# Substitutions in a minibinder against LexA

The binder covers a surface of strands and loops on the LexA repressor from an Elusimicrobiota bacterium, where hydrophobic side chains lie among charged and polar ones. It is a 64-residue minibinder, with an N-terminal loop followed by two helices.

Target sequence: MLTQKQQTVLKFISRCIEGRGYSPTLREIAAELKLSVATVQWHLKKLKEKGYLDHQPGAARSLIPSQKAKGIPIAGRIAAGGPTLAFEDIQGYLPASEYSGNVNNLFALRVKGDSMTGAGILDGDIVVLRKQATAQDGEIVAALLEDEATLKRLKKSKNGYFLKPENPKYQPIANKDFQILGRVIKVIRAY

Starting binder sequence: SLGAKLLDLDNPADRALPRRGMQAFSNLIDVLATSRDPGDREAARRQYRRDLEEYRREFRAARQ

All structures and effects on binding described here are computed, not measured. Each design makes substitutions in the current lead, which is initially the starting binder.

## Design 1: L6I and R63K

Loop residue L6 rests against target Y161 and F178, while R63, in helix 2, forms a salt bridge with target D177. The modeled complex suggests that L6I with R63K loosens binding relative to the current lead.

I6 touches target G160 instead, and K63 keeps the bridge. Binder R56 loses its bridge to target D147, which may contribute to the decline.

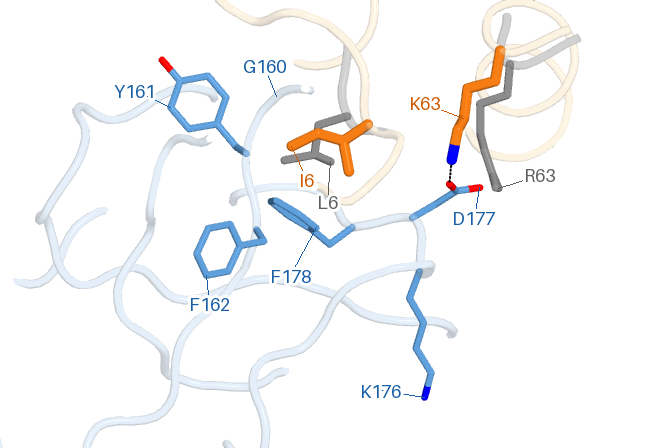
L6I and R63K near target G160, Y161, D177 and F178, with old side chains gray, new ones orange and target residues blue. Throughout, dashed lines are the polar contacts of just the one model drawn; the text counts only contacts that most of the models share.

## Design 2: R19F, M22T and F25I

In helix 1, R19 grazes target A133, M22 lies against target K131, Q132, A133 and L181, and F25 meets target F87, F107 and L181. In simulations, the R19F, M22T and F25I variant is predicted to bind far less favorably than the current lead.

No reliable binding pose emerges. Threonine and isoleucine are shorter and β-branched, so they probably cannot fill the space left by methionine and phenylalanine.

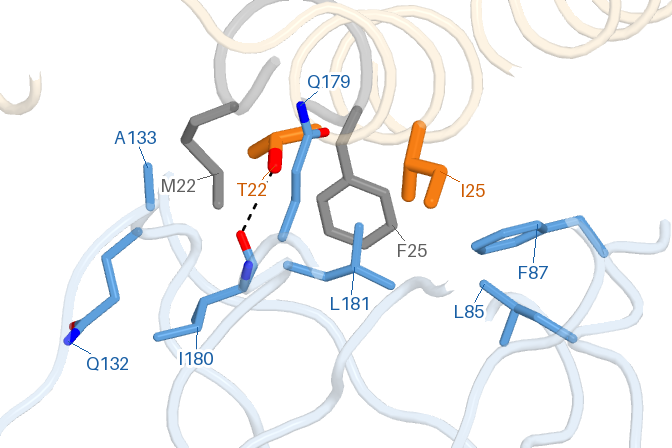
M22T and F25I near target F87, Q132, A133 and L181.

## Design 3: F25D and A33R

F25 occupies its hydrophobic patch. Further along helix 1, A33 touches target P73 and makes backbone hydrogen bonds to target K70 and Y93. After F25D and A33R, the binder is expected to bind much more loosely.

Its position on the target is uncertain. Burying aspartate among nonpolar groups is costly, and arginine may not fit where alanine sits.

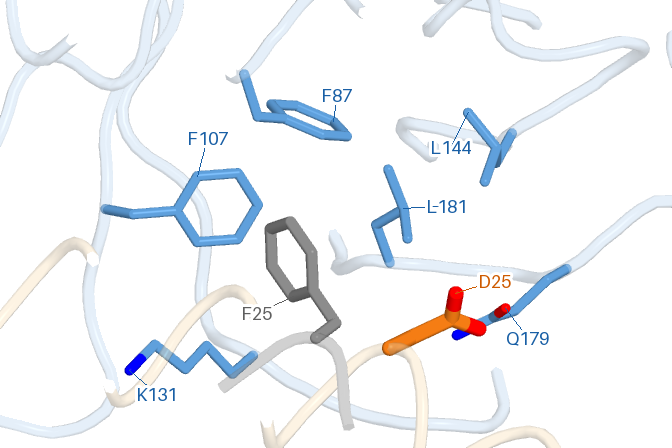
F25D, overlaid on the earlier pose, near target F87, F107 and L181.

## Design 4: L6V and F59R

L6 contacts target Y161 and F178, and F59, in helix 2, leans on target D177. Modeling suggests that L6V with F59R leaves binding about the same, and the current lead stays.

V6 makes no lasting contact, while R59 adds a salt bridge to target D177. The effects may cancel, or both may be small.

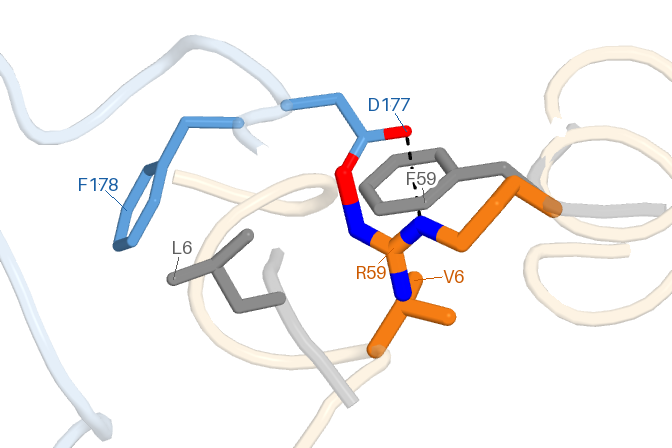
L6V and F59R with target D177 and F178.

## Design 5: L2P and R41K

Loop residue L2 has no consistent partner, and R41, in helix 2, forms a salt bridge with target D89. In simulations, the L2P and R41K variant is predicted to bind more favorably, and it becomes the current lead.

K41 keeps the bridge and also packs against target D89. P2 stays off the target, but binder L6 gains contact with target N159, and binder D10 hydrogen-bonds to target Y161. Proline may restrain the loop, or lysine may simply fit better.

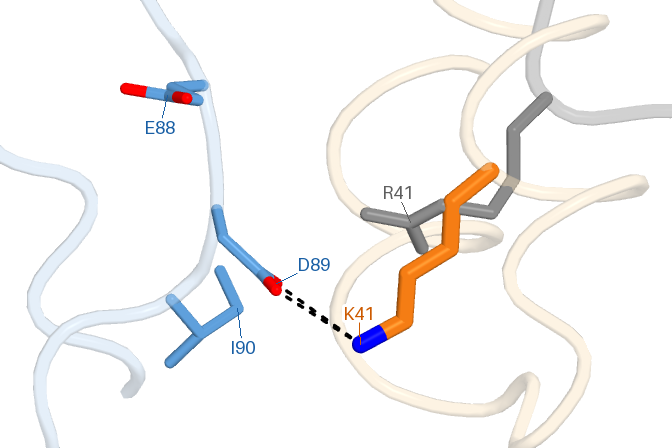
R41K beside target E88, D89 and I90.

## Design 6: D30P and K41G

D30, in helix 1, pairs with target K131, and K41 with target D89. After D30P and K41G, the binder is expected to bind far more loosely than the current lead.

The model finds no dependable pose. Both bridging charges are gone, and proline and glycine tend to destabilize helices, so the fold may suffer too.

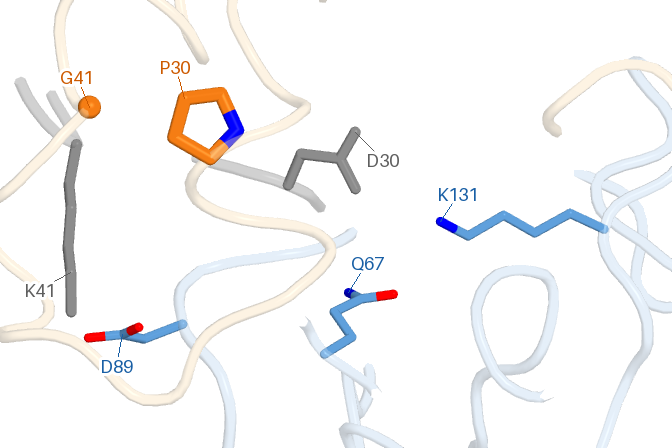
D30P and K41G, overlaid on the earlier pose, near target D89 and K131.

## Design 7: L6G, L7V and F25H

L6 and L7 make backbone hydrogen bonds with target N159 and Y161, respectively, and L6 packs against nearby residues. F25 meets target F87, F107 and L181. The model suggests that L6G, L7V and F25H together greatly loosen binding.

The complex is poorly defined. Histidine retains a ring but brings polar nitrogens to a hydrophobic site, while glycine may make the loop too mobile.

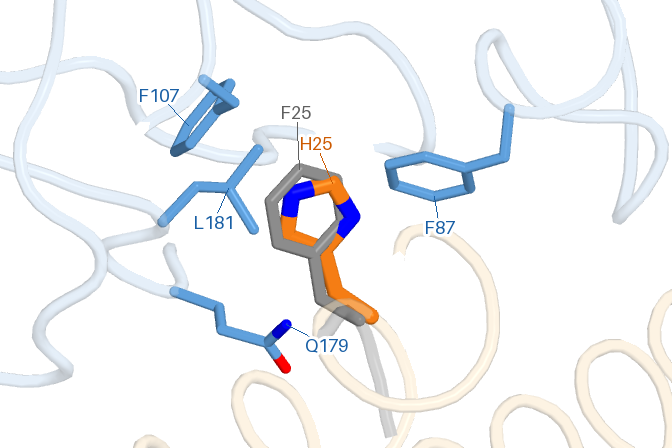
F25H near target F87, F107 and L181.

## Design 8: F25W and S26Y

Next to F25 and its hydrophobic partners, S26 hydrogen-bonds to target K131. The F25W and S26Y variant is computed to bind much less favorably than the current lead.

W25 touches target L85 and L181 but misses F87 and F107. Y26 reaches target F107 and K131 and hydrogen-bonds to the target backbone. Meanwhile, binder M22 loses target K131 and L181, and binder D30 loses its salt bridge. The larger rings appear to gain contacts by displacing their neighbors.

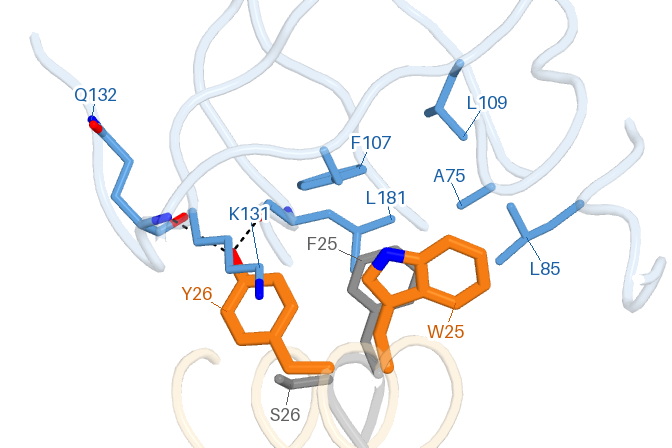
F25W and S26Y among target L85, F107, K131 and L181.

## Design 9: D8H and L32V

Loop residue D8 only brushes target Y161, whereas L32, in helix 1, lies across target E88, D89 and I90. After D8H and L32V, the binder is expected to bind much more loosely.

H8 meets target T134, and V32 contacts target F87 and I90. Binder K41 no longer packs against target D89. Valine may be too short to cover this loop, though the contacts do not fully explain so large a loss.

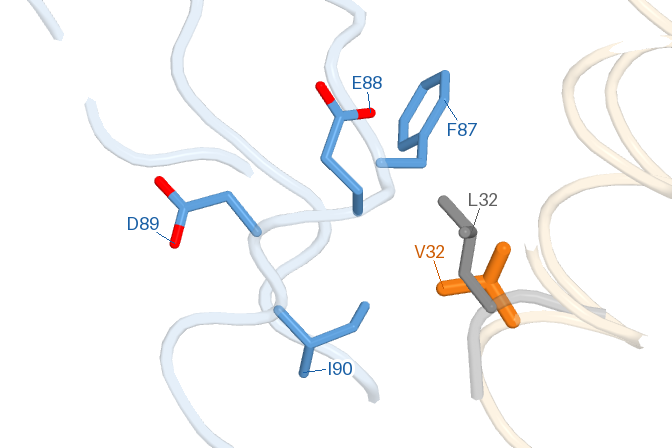
L32V beside target F87, E88, D89 and I90.

## Design 10: F25Y, L28Q and F59P

F25 sits against target F87, F107 and L181, L28 skims target F87, and F59 touches target D177. The modeled complex suggests that F25Y, L28Q and F59P sharply weaken binding.

No convincing pose remains. The tyrosine hydroxyl and glutamine amide may lack partners on this nonpolar surface, and proline could disturb helix 2.

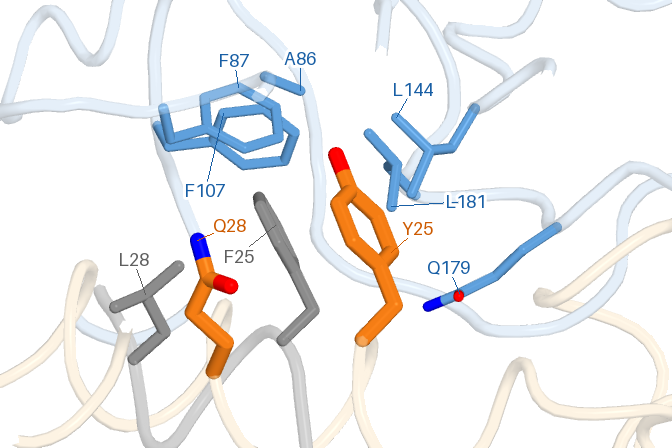
F25Y and L28Q, overlaid on the earlier pose, near target F87, F107 and L181.

## Design 11: P18A and R19E

In helix 1, P18 rests on target A133, which R19 scarcely reaches. In simulations, the P18A and R19E variant is predicted to bind more favorably, so it takes over as the current lead.

Both new residues contact target A133. Binder L7 now reaches target F178, and binder I29 reaches target K131. Replacing proline may let the helix settle more closely, although the charge reversal could also contribute.

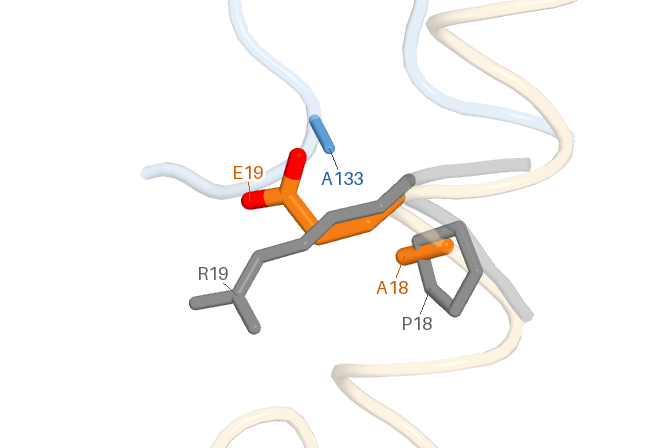
P18A and R19E beside target A133.

## Design 12: L52M and Y55N

In helix 2, L52 touches target L144. Y55 lies against target F178 and Q179 and hydrogen-bonds to the backbone of the former. After L52M and Y55N, the binder is expected to bind as before, and the current lead is kept.

M52 turns to target Q179, which N55 hardly touches. This part of helix 2 seems to tolerate repacking.

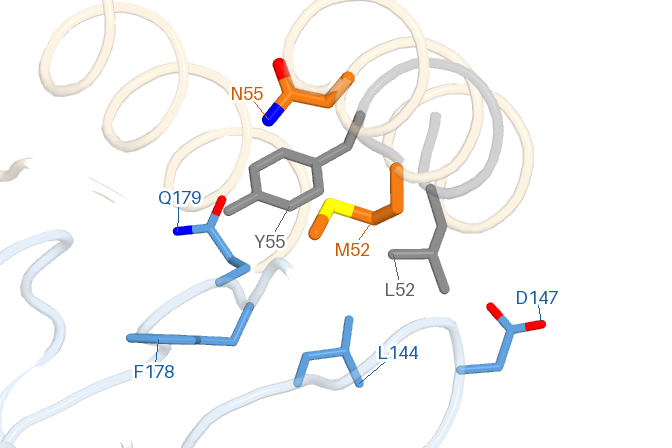
L52M and Y55N near target L144, F178 and Q179.

## Design 13: G21T, L28H and I29R

Along helix 1, G21 makes a backbone hydrogen bond to target Q179, L28 grazes target F87, and I29 contacts target F87 and K131. Modeling suggests that G21T, L28H and I29R loosen binding greatly.

The binder cannot be placed with confidence. The substitutions probably make this face too polar, and R29 may be repelled by target K131.

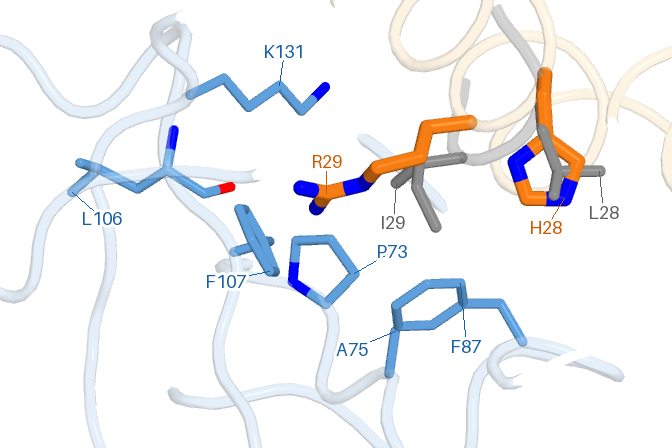
I29R and L28H, overlaid on the earlier pose, near target F87, F107 and K131.

## Design 14: D8F and L9S

In the loop, D8 lightly touches target Y161, while L9 packs against target T134 and Y161. The D8F and L9S variant is computed to bind less favorably than the current lead.

F8 spreads across target T134, A135, L154 and Y161, but S9 has no stable contact, and binder L6 leaves target N159 and G160. The new ring apparently does not compensate for the missing leucine and rearranged loop.

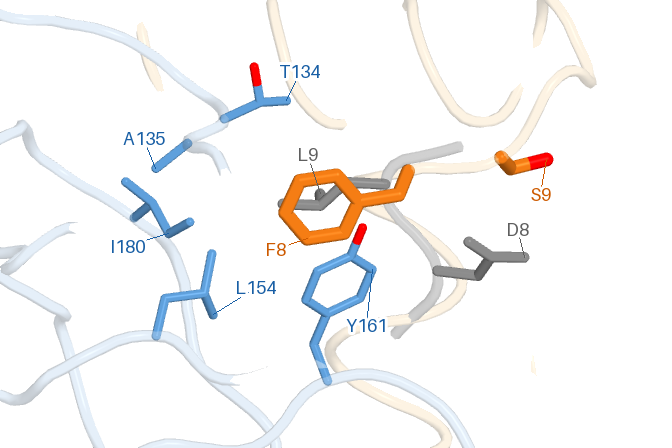
D8F and L9S near target T134, A135, L154 and Y161.

## Design 15: L52D and F59P

L52 contacts target L144, and F59 contacts target D177. After L52D and F59P, the binder is expected to bind about as well as the current lead, which is retained.

D52 makes only glancing contacts, and P59 makes none that persist. Binder L6 moves to target N175 and K176. Helix 2 again appears tolerant here, which makes F25Y or L28Q a likelier cause than F59P of the loss in design 10.

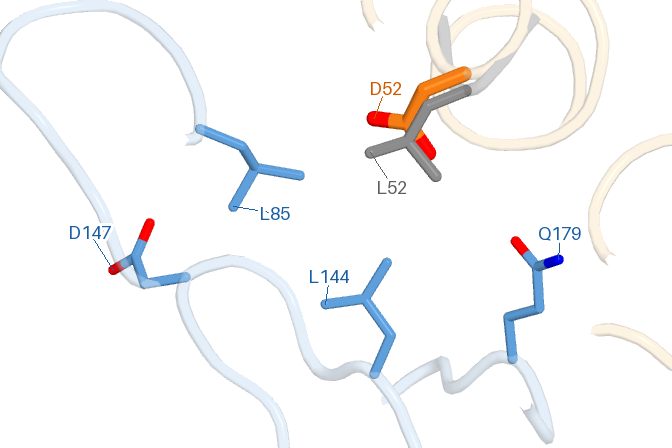
L52D near target L85, L144, D147 and Q179.

## Design 16: G21F, A24G and Y48F

G21 hydrogen-bonds through its backbone to target Q179, and A24 has no regular partner. Y48, in helix 2, contacts target L85 and L144. The modeled complex suggests that G21F, A24G and Y48F tighten binding, making this the current lead.

F21 packs against target Q179 and L181, F48 meets target F87 and L144, and G24 stays off the target. Binder L28 and R45 also close on target F87. The two phenylalanines plausibly extend the hydrophobic interface, though their separate contributions are unknown.

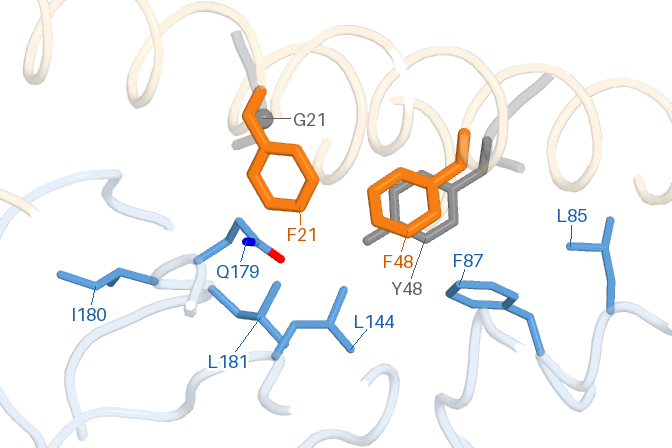
G21F and Y48F near target F87, L144, Q179 and L181.

## Design 17: E19P and R60D

E19 touches target A133, and R60, in helix 2, forms a salt bridge with target D177. In simulations, the E19P and R60D variant is predicted to bind less favorably than the current lead.

Neither new residue holds a contact, and the pose shifts. Proline may distort helix 1, while D60 may be repelled by its former partner.

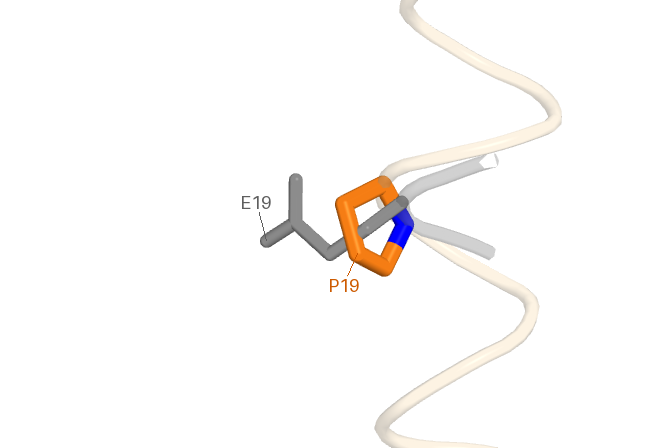
E19P, with the old binder overlaid on the new pose.

## Design 18: G3Q and K5S

In the loop, G3 has no persistent contact, and K5 just reaches target D177. After G3Q and K5S, the binder is expected to bind as before, so the current lead stands.

Q3 hydrogen-bonds to target N159, S5 remains marginal, and binder L6 loses target A174. An exposed hydrogen bond may offer little advantage over bonding to water.

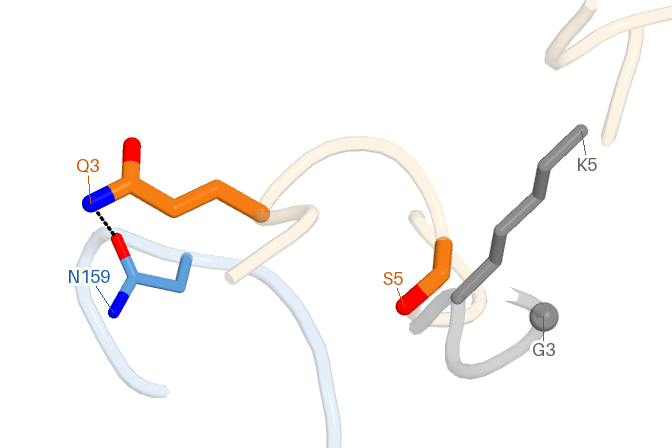
G3Q and K5S with target N159.

## The resulting binder

Design 16 is the best overall, with a confidently modeled interface and predicted binding far stronger than that of the starting binder. It carries L2P, R41K, P18A, R19E, G21F, A24G and Y48F.

Final binder sequence: SPGAKLLDLDNPADRALAERFMQGFSNLIDVLATSRDPGDKEAARRQFRRDLEEYRREFRAARQ

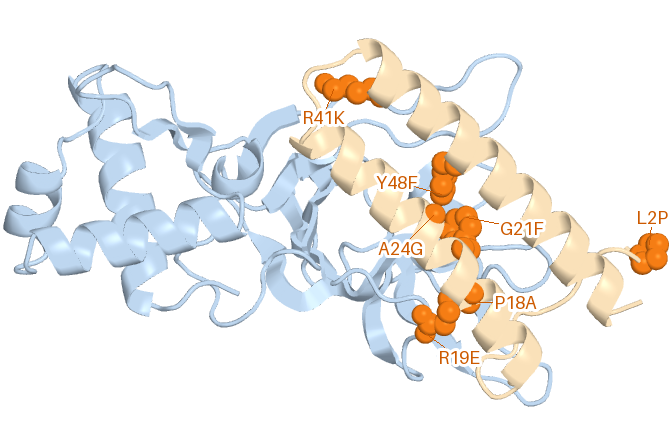
The final complex, with the target pale blue, the binder pale orange and substituted side chains as orange spheres.

## What this target wants from a binder

The predictions favor a hydrophobic center on target F87, F107, L144 and L181, covered by binder F21, M22, F25, L28 and F48. Phenylalanine seems especially suited to position 25. Every design replacing it fares far worse, although each carries other substitutions too. On the flanks, the models favor leucine at binder position 32, against target I90, and at position 9, against target T134 and Y161.

Around this center, they favor complementary charges: an acid at binder position 30 for target K131, and basic residues at 41 and 60 for target D89 and D177. Small binder residues S26 and A33 sit close to the target, while positions 3, 5, 52, 55 and 59 appear more forgiving.

The predictions argue against polar groups in the hydrophobic center, extra bulk at binder positions 25 and 26 together, and proline in helix 1. They also disfavor new contacts that come at the expense of well-fitted neighbors.